Side-chain changes in a minibinder against a UmuC domain-containing protein

The target is a UmuC domain-containing protein from Alphaproteobacteria, possibly just one domain of the full protein. Its sequence: MAVTYRHIIYIYFPYLAASRIYRNAGPSGQPMVFVQSVNGVDRLVACCALACRYGLVAGMRLADARALCPTLHSHSHDAASDLADLHHLALWARRYSPLTGVDERANGIWMDVAGAEHLFGNVRGLMLDCARRLRRSGLRPRFAAAPTCGAAWALAHYARPGIHIVNQPII

The binder has 83 residues and starts as: MELDLTAPGGSTVHAKILIEDGVLQEIRATVRRNSDGVTLTRTFPLDEDEPFVNINIVKMWNFLDEMLGDDAREIFKKIMDAA

Backbone model:
Amino acid sequence: MAVTYRHIIYIYFPYLAASRIYRNAGPSGQPMVFVQSVNGVDRLVACCALACRYGLVAGMRLADARALCPTLHSHSHDAASDLADLHHLALWARRYSPLTGVDERANGIWMDVAGAEHLFGNVRGLMLDCARRLRRSGLRPRFAAAPTCGAAWALAHYARPGIHIVNQPII
Amino acid sequence: MELDLTAPGGSTVHAKILIEDGVLQEIRATVRRNSDGVTLTRTFPLDEDEPFVNINIVKMWNFLDEMLGDDAREIFKKIMDAA
Repeated sequence: MAVTYRHIIYIYFPYLAASRIYRNAGPSGQPMVFVQSVNGVDRLVACCALACRYGLVAGMRLADARALCPTLHSHSHDAASDLADLHHLALWARRYSPLTGVDERANGIWMDVAGAEHLFGNVRGLMLDCARRLRRSGLRPRFAAAPTCGAAWALAHYARPGIHIVNQPII
Repeated sequence: MELDLTAPGGSTVHAKILIEDGVLQEIRATVRRNSDGVTLTRTFPLDEDEPFVNINIVKMWNFLDEMLGDDAREIFKKIMDAA
């Protein structure tokens, strides 16, 4: 009797909003940031990959970001469009498993792929197929698989870039 | 670097974040769980040269999840974003 492991895959889209802008208006060489006003202060909530290379990060005041990167282009944060994109992605991900969902607290989706891995060789093969298709669509996903959604979330957000699998966490 | 955090449920977390030359080396987390007063400390090597770094990320998450329940994600995020 074979041992069946629970694989929850978490997919993090750090540049979700920027990818939407590029899809609608084409690529730009300009660093891009997404801004929300909190208590009268404009702060970054997201950036494009280029902006991140200039050291721009979420939480930073817009004024400080402009000092670091005077050529940046700012957009108002559009939480509704981001969430709609995540729901579209979770629905699309059902090609891999009927059990998918949106992480309402982050730019991420999850899928419970227990029992479907063999269709792609193994869980890594499934993740590679998914990553290839998402990258072809202009998205830059970060992937992790773990026994629980929280563990997969932690890996996808904080491990080095790549595809990470932890099957049997000890403690 | 050290952080003192209080979770919404009242549990407290002291995180000692060891950074050398701008590079994260380890996190030592002490959690006092409000519900029963249990205090536990765990150390997680998280430097990039650690061969088990990804397993250690998951171990830290599991530790905080077990001790803090629904508060774990906020605390984990605050510690890791500070590092």

The site centers on a target helix carrying Gly150, Ala151, Trp153, Ala154, Leu155 and Tyr158. Around it are His164 and Val166 on a strand, and loop residues including Asp103, Arg105, Ala159 and Arg160. The binder meets it with Asn54, Ile57, Val58 and Trp61 from its first helix, Arg73, Phe76, Met80 and Asp81 from its second, and Glu48 from a loop.

All structures and outcomes here come from computation, and none has been measured in an assay. Each step mutates the best design so far, the parent, and is compared with it.

Step 1 combines I57W and N62H in the first helix. As far as predicted binding goes, the pair is strongly detrimental. In the parent, Ile57 rests against the target's Ala154, Leu155 and Ala159, while Asn62 has no consistent contact. The variant cannot be placed reliably on the target. Tryptophan may be too bulky for the space isoleucine fills, though His62 could share the blame. The parent stays.

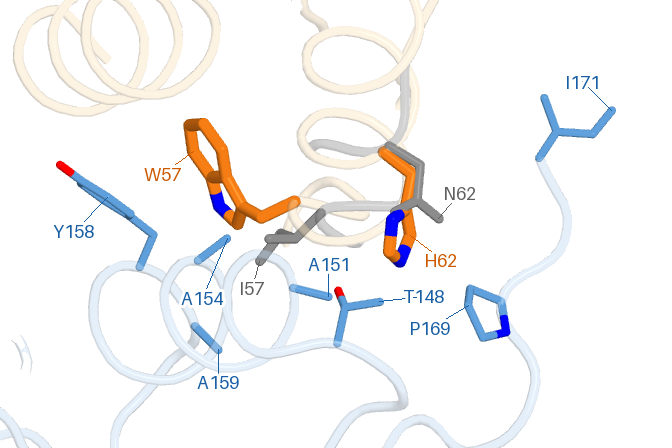
I57W and N62H laid onto the parent's pose near target Ala151, Ala154, Tyr158 and Ala159, with old side chains gray, new ones orange and target residues blue. Here and below, any dashes link polar atoms that lie close in one sampled model; the description keeps to bonds found in a majority of the models.

Step 2 is V23K, in the binder's third strand. Binding-wise, the variant is predicted to be essentially unchanged. Neither valine nor lysine makes lasting contact with the target, which probably explains why the added charge matters so little. It is not kept.

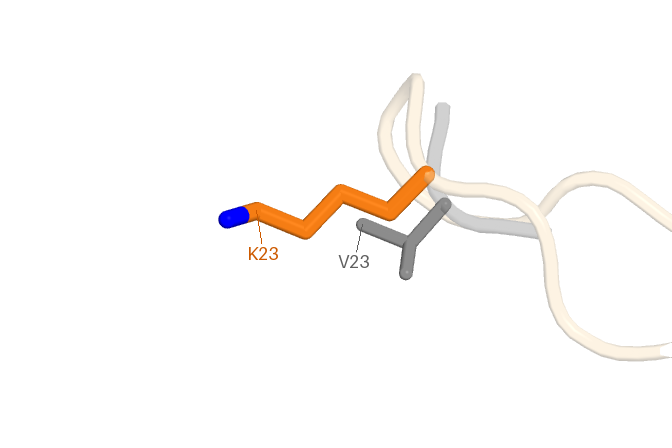
V23K, with no target residue close enough to draw.

Step 3 brings K59E in the first helix and R73E in the second. With these introduced, predicted affinity falls sharply. Arg73 forms a salt bridge with the target's Asp103 and lies against Trp153 and Arg105, despite sharing the latter's charge. Glu73 keeps Trp153 and reverses the electrostatics, pairing with Arg105 but sitting near the negative Asp103. Glu59 gains a hydrogen bond to target Gln168, where lysine had no regular partner. Even with these new polar contacts, the pair is discarded.

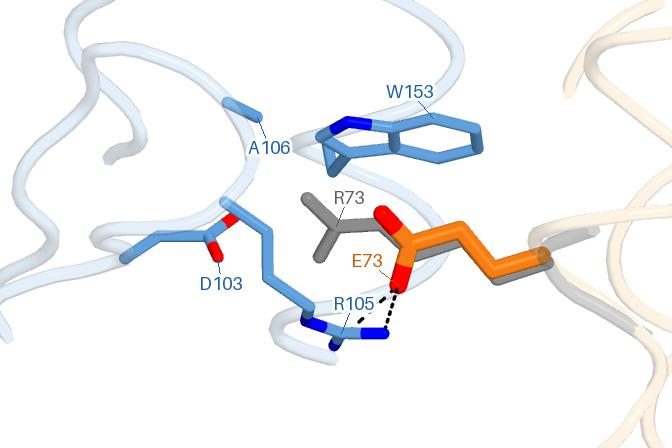
R73E with target Asp103, Arg105, Ala106 and Trp153.

Step 4 makes N54A and I55E in the first helix. For target binding, the computed effect is beneficial. Asn54 lies against the target's Leu155 and His164 and hydrogen-bonds to the histidine, whereas alanine only grazes them and Val166. Glu55 settles against Val166, which isoleucine hardly reached. Perhaps a small, helix-favoring alanine lets this end of the helix sit better, but neither mutation is tested alone. Both carry forward into the new parent.

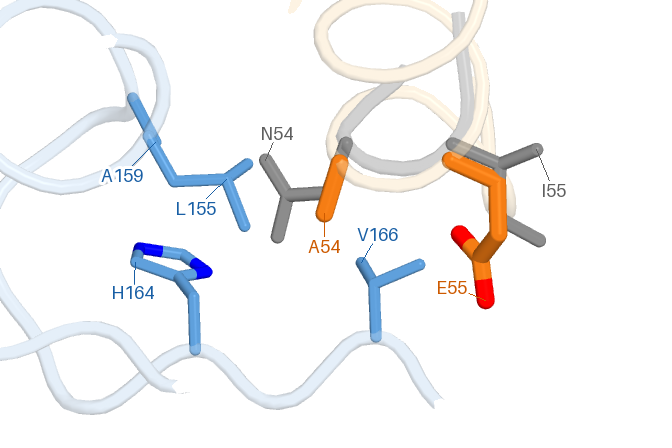
N54A and I55E with target Leu155, Ala159, His164 and Val166.

Step 5 pairs E55K with R73D. The modelled binding of this variant is badly impaired. Lys55 mostly lets go of the target's Val166. The short Asp73 still touches Trp153 but has neither the salt bridge to Asp103 nor the contact with Arg105. This echoes step 3 and suggests that an acid suits position 73 poorly, although both steps include a second charge reversal. The parent is retained.

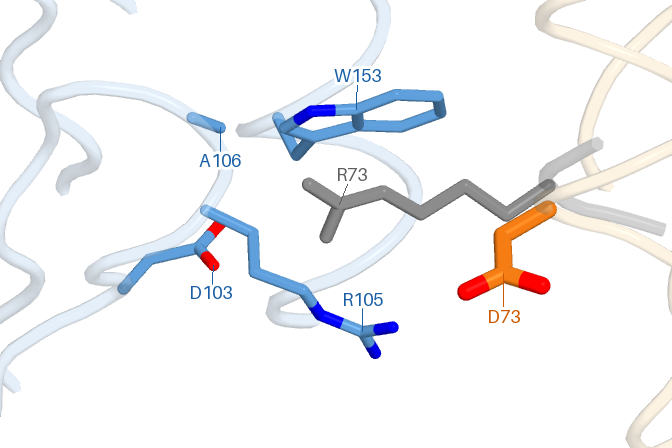
R73D with target Asp103, Arg105, Ala106 and Trp153.

Step 6 tries V58Y together with R73D. Expected affinity drops steeply, and the model finds no dependable arrangement for the complex. In the parent, Val58 nestles among the target's Ala151, Leu155 and Val166, where a tyrosine ring could well be too large. Since R73D also features in the previous loss, the tyrosine's share is uncertain. Neither is kept.

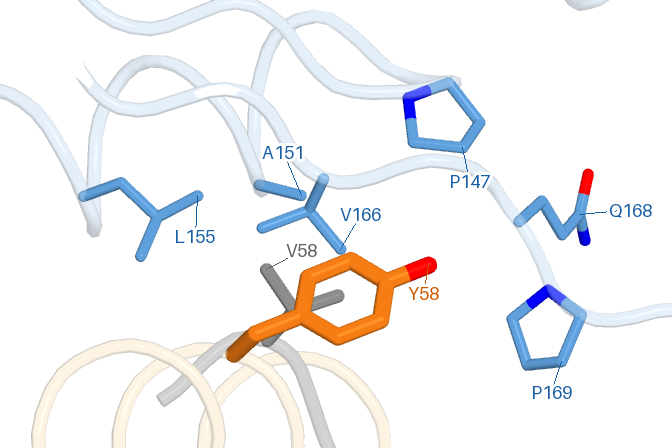
V58Y with target Ala151, Leu155, Val166 and nearby residues.

Step 7 introduces A54R and D81E, one in each helix. In terms of predicted binding, they are detrimental. Arg54 makes fuller contact with the target's Leu155 and His164 than alanine does, and Glu81 keeps aspartate's hydrogen bond to Tyr158 while also leaning on that residue. Meanwhile, the binder's Glu55 loses its contact with Val166. A long side chain at 54 may displace its neighbor, so extra contact at one position need not help the whole. The parent stands.

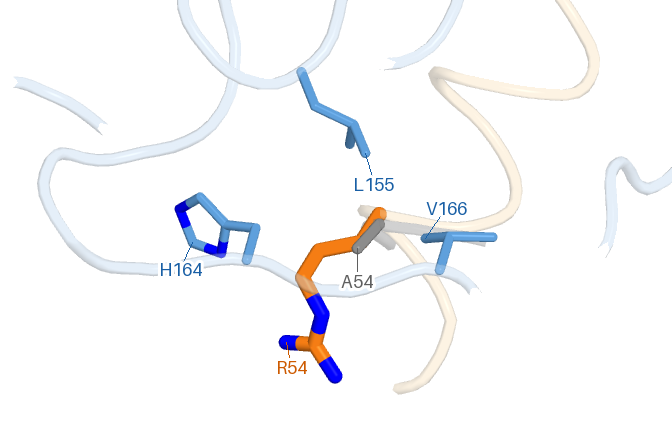
A54R with target Leu155, His164 and Val166.

Step 8 shortens two side chains with E55G and I57V. The variant's computed binding is impaired. Gly55 scarcely reaches the target's Val166, and Val57 holds on to Ala154 and Leu155 but loses Ala159. Reduced packing is a plausible cause, as is glycine's tendency to loosen a helix. Both are dropped.

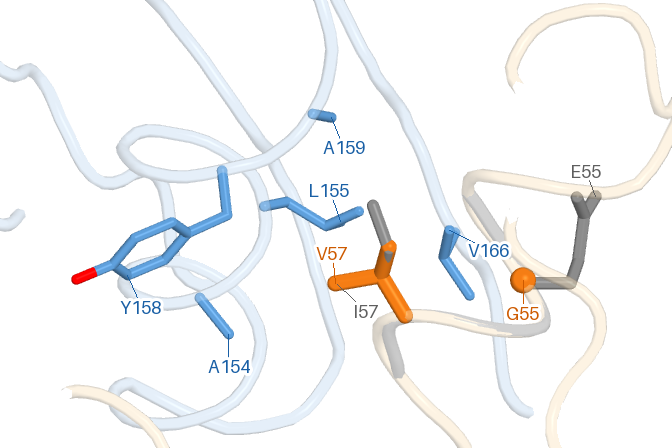
I57V and E55G with target Ala154, Leu155, Tyr158, Ala159 and Val166.

Step 9 is I57L alone. With it in place, predicted affinity holds steady. Leucine keeps the target's Leu155 and Ala159 and trades Ala154 for Tyr158. Alongside the tryptophan and valine variants, this suggests that position 57 suits a hydrophobic side chain of about isoleucine's size, with some freedom in shape. The parent keeps Ile57.

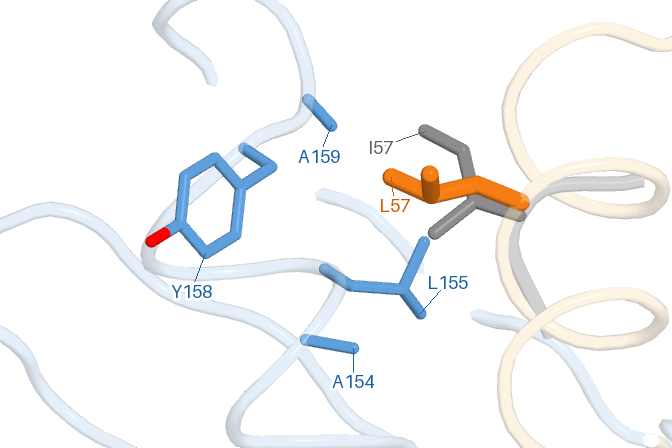
I57L with target Ala154, Leu155, Tyr158 and Ala159.

Step 10 combines I57L with the loop mutation E48Q. As far as modelled binding goes, the combination is neutral. Leu57 makes the same contacts as before. Glu48, salt-bridged to the target's Arg160 in the starting design, only skims it in this parent, and Gln48 forms a backbone hydrogen bond with it. Since leucine alone is neutral too, neither that bond nor the lost charge seems to count for much. The parent is unchanged.

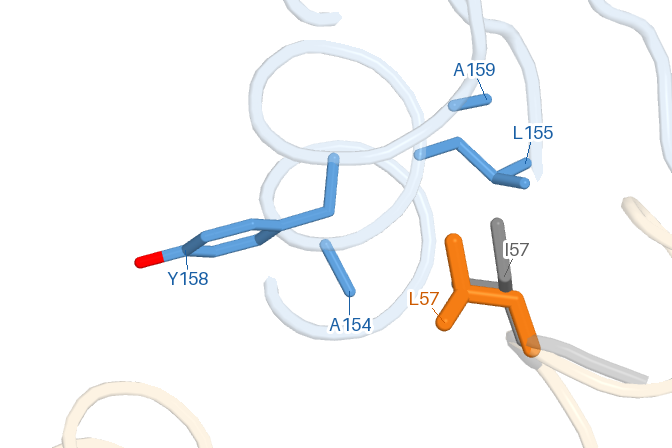
I57L in the double mutant, with target Ala154, Leu155, Tyr158 and Ala159.

Step 11 tests E48R and R73Y. Binding-wise, the prediction is that this variant is impaired. Arg48, like the glutamate, makes only glancing contact with the target's Arg160. Tyr73 lies against Arg105 and Trp153 and hydrogen-bonds to the Arg105 backbone, but cannot form a salt bridge with Asp103. Every replacement tried at 73 gives up that bridge, making it a likely contributor, though always with a second mutation present. These are not kept.

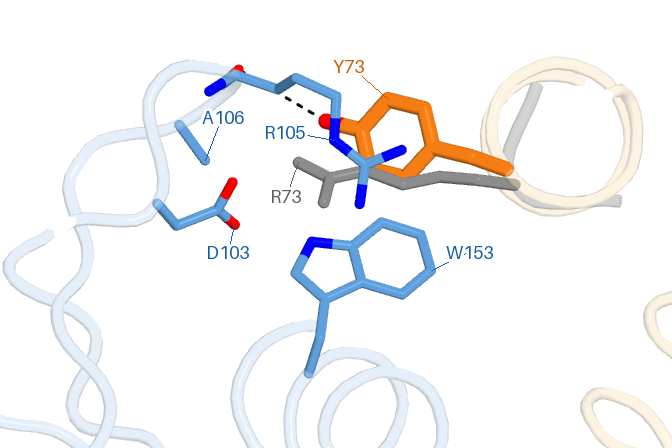
R73Y with target Asp103, Arg105, Ala106 and Trp153.

Step 12 is D70S, in the loop between the binder's helices. Computed affinity stays about level. Neither residue engages the target consistently. Nearby, the binder's Arg73 moves away from target Arg105, shedding both a contact and a like-charge encounter, which may offset each other. The parent carries on with Asp70.

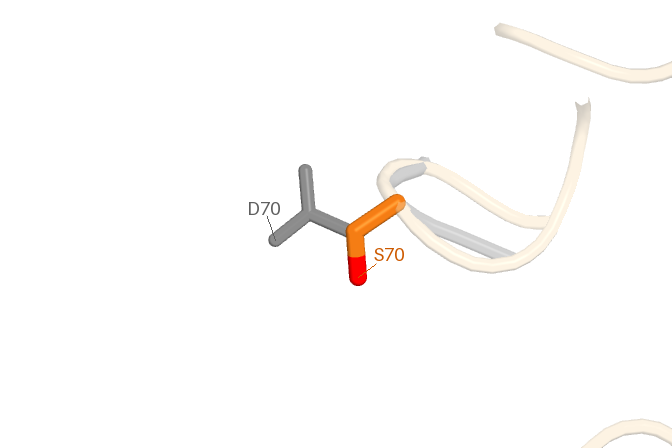
D70S, with no target residue within drawing range.

Step 13 is E66N, in the first helix. Its predicted effect on target binding is beneficial. Position 66 has no stable target contact before or after, but the binder's loop residue Glu50 gains a salt bridge with target Arg160. That bridge may contribute, although the contacts do not show how a change at 66 brings it about. This variant becomes the parent.

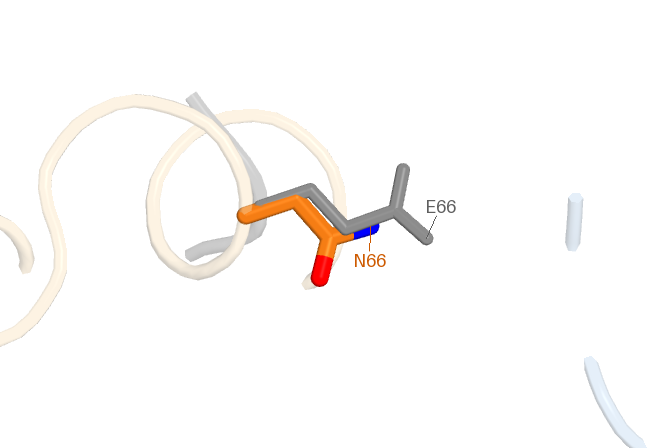
E66N, with no target residue near enough to show.

Step 14 adds two tyrosines, N62Y and D81Y. The variant is predicted to be severely impaired in binding. Tyr62 reaches the target's Ala151, a contact asparagine lacks, and the binder's Lys77 now meets Trp153. However, Tyr81 loses the hydrogen bond to Tyr158 and merely brushes the target's Ala58, and the bridge from Glu50 to Arg160 disappears. The rings may shift the binder enough to cost it these polar contacts. The parent stays.

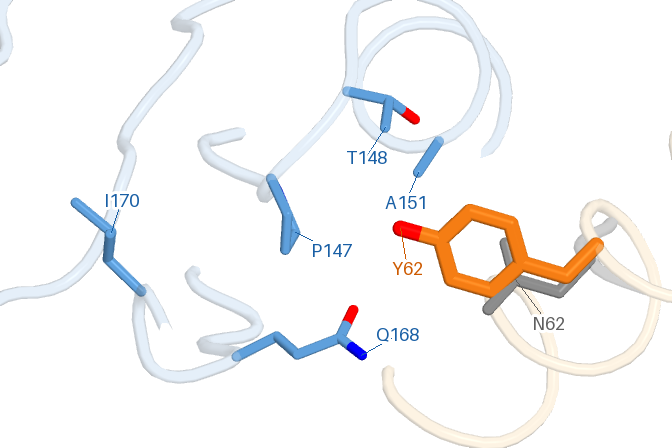
N62Y with target Pro147, Thr148, Ala151, Gln168 and Ile170.

Step 15 makes E50S and W61S. With both introduced, expected affinity falls a long way. Trp61 spreads over the target's Gly150, Ala151, Trp153 and Ala154, where the small glycine and alanines leave room for a broad ring. Serine leaves that surface largely uncovered, and Ser50 gives up the salt bridge with Arg160. Losing the ring is probably the greater cost, though the pair does not separate them. Neither is kept.

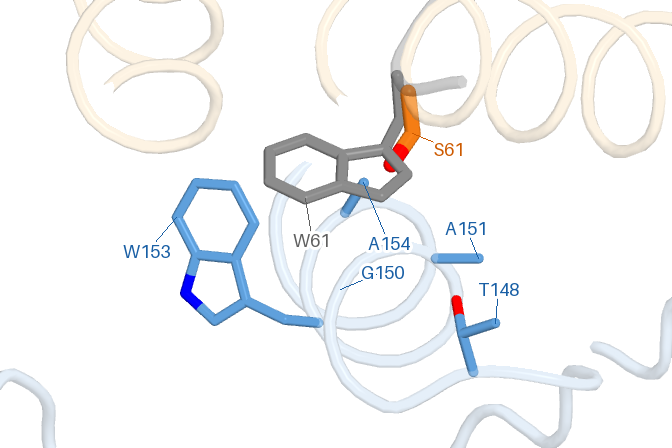
W61S with target Thr148, Gly150, Ala151, Trp153 and Ala154.

The best design overall comes from step 13 and carries N54A, I55E and E66N. It is predicted to bind far better than the start, with a confidently modelled interface. Its sequence: MELDLTAPGGSTVHAKILIEDGVLQEIRATVRRNSDGVTLTRTFPLDEDEPFVAENIVKMWNFLDNMLGDDAREIFKKIMDAA

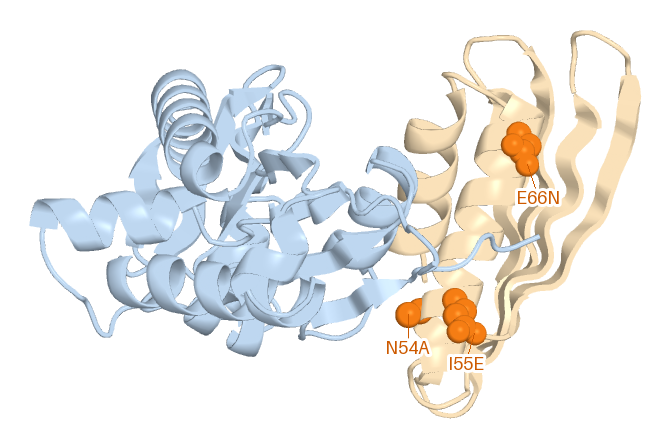
The final complex, target pale blue and binder pale orange, with side chains that differ from the start as orange spheres.

For this target, the predictions favor a closely fitted hydrophobic face against its helix: a broad aromatic such as Trp61 over Gly150 and Ala151, isoleucine or leucine at 57 by Leu155 and Ala159, and a compact Val58 toward Val166. Phe76 and Met80 complete the face around Trp153 and Tyr158, though neither is varied here. At the edges, the preferred design has Arg73 paired with the target's Asp103, Asp81 hydrogen-bonded to Tyr158 and Glu50 paired with Arg160. It also has Ala54 with Glu55, and Asn66 away from the contact surface.

The predictions argue, mostly from paired mutations, against bulky rings at 57, 58, 62 or 81, arginine at 54, shrinking 57 or 61, lysine or glycine at 55, and replacing Arg73, especially with an acid. They give little reason to chase a new contact at the expense of the existing fit.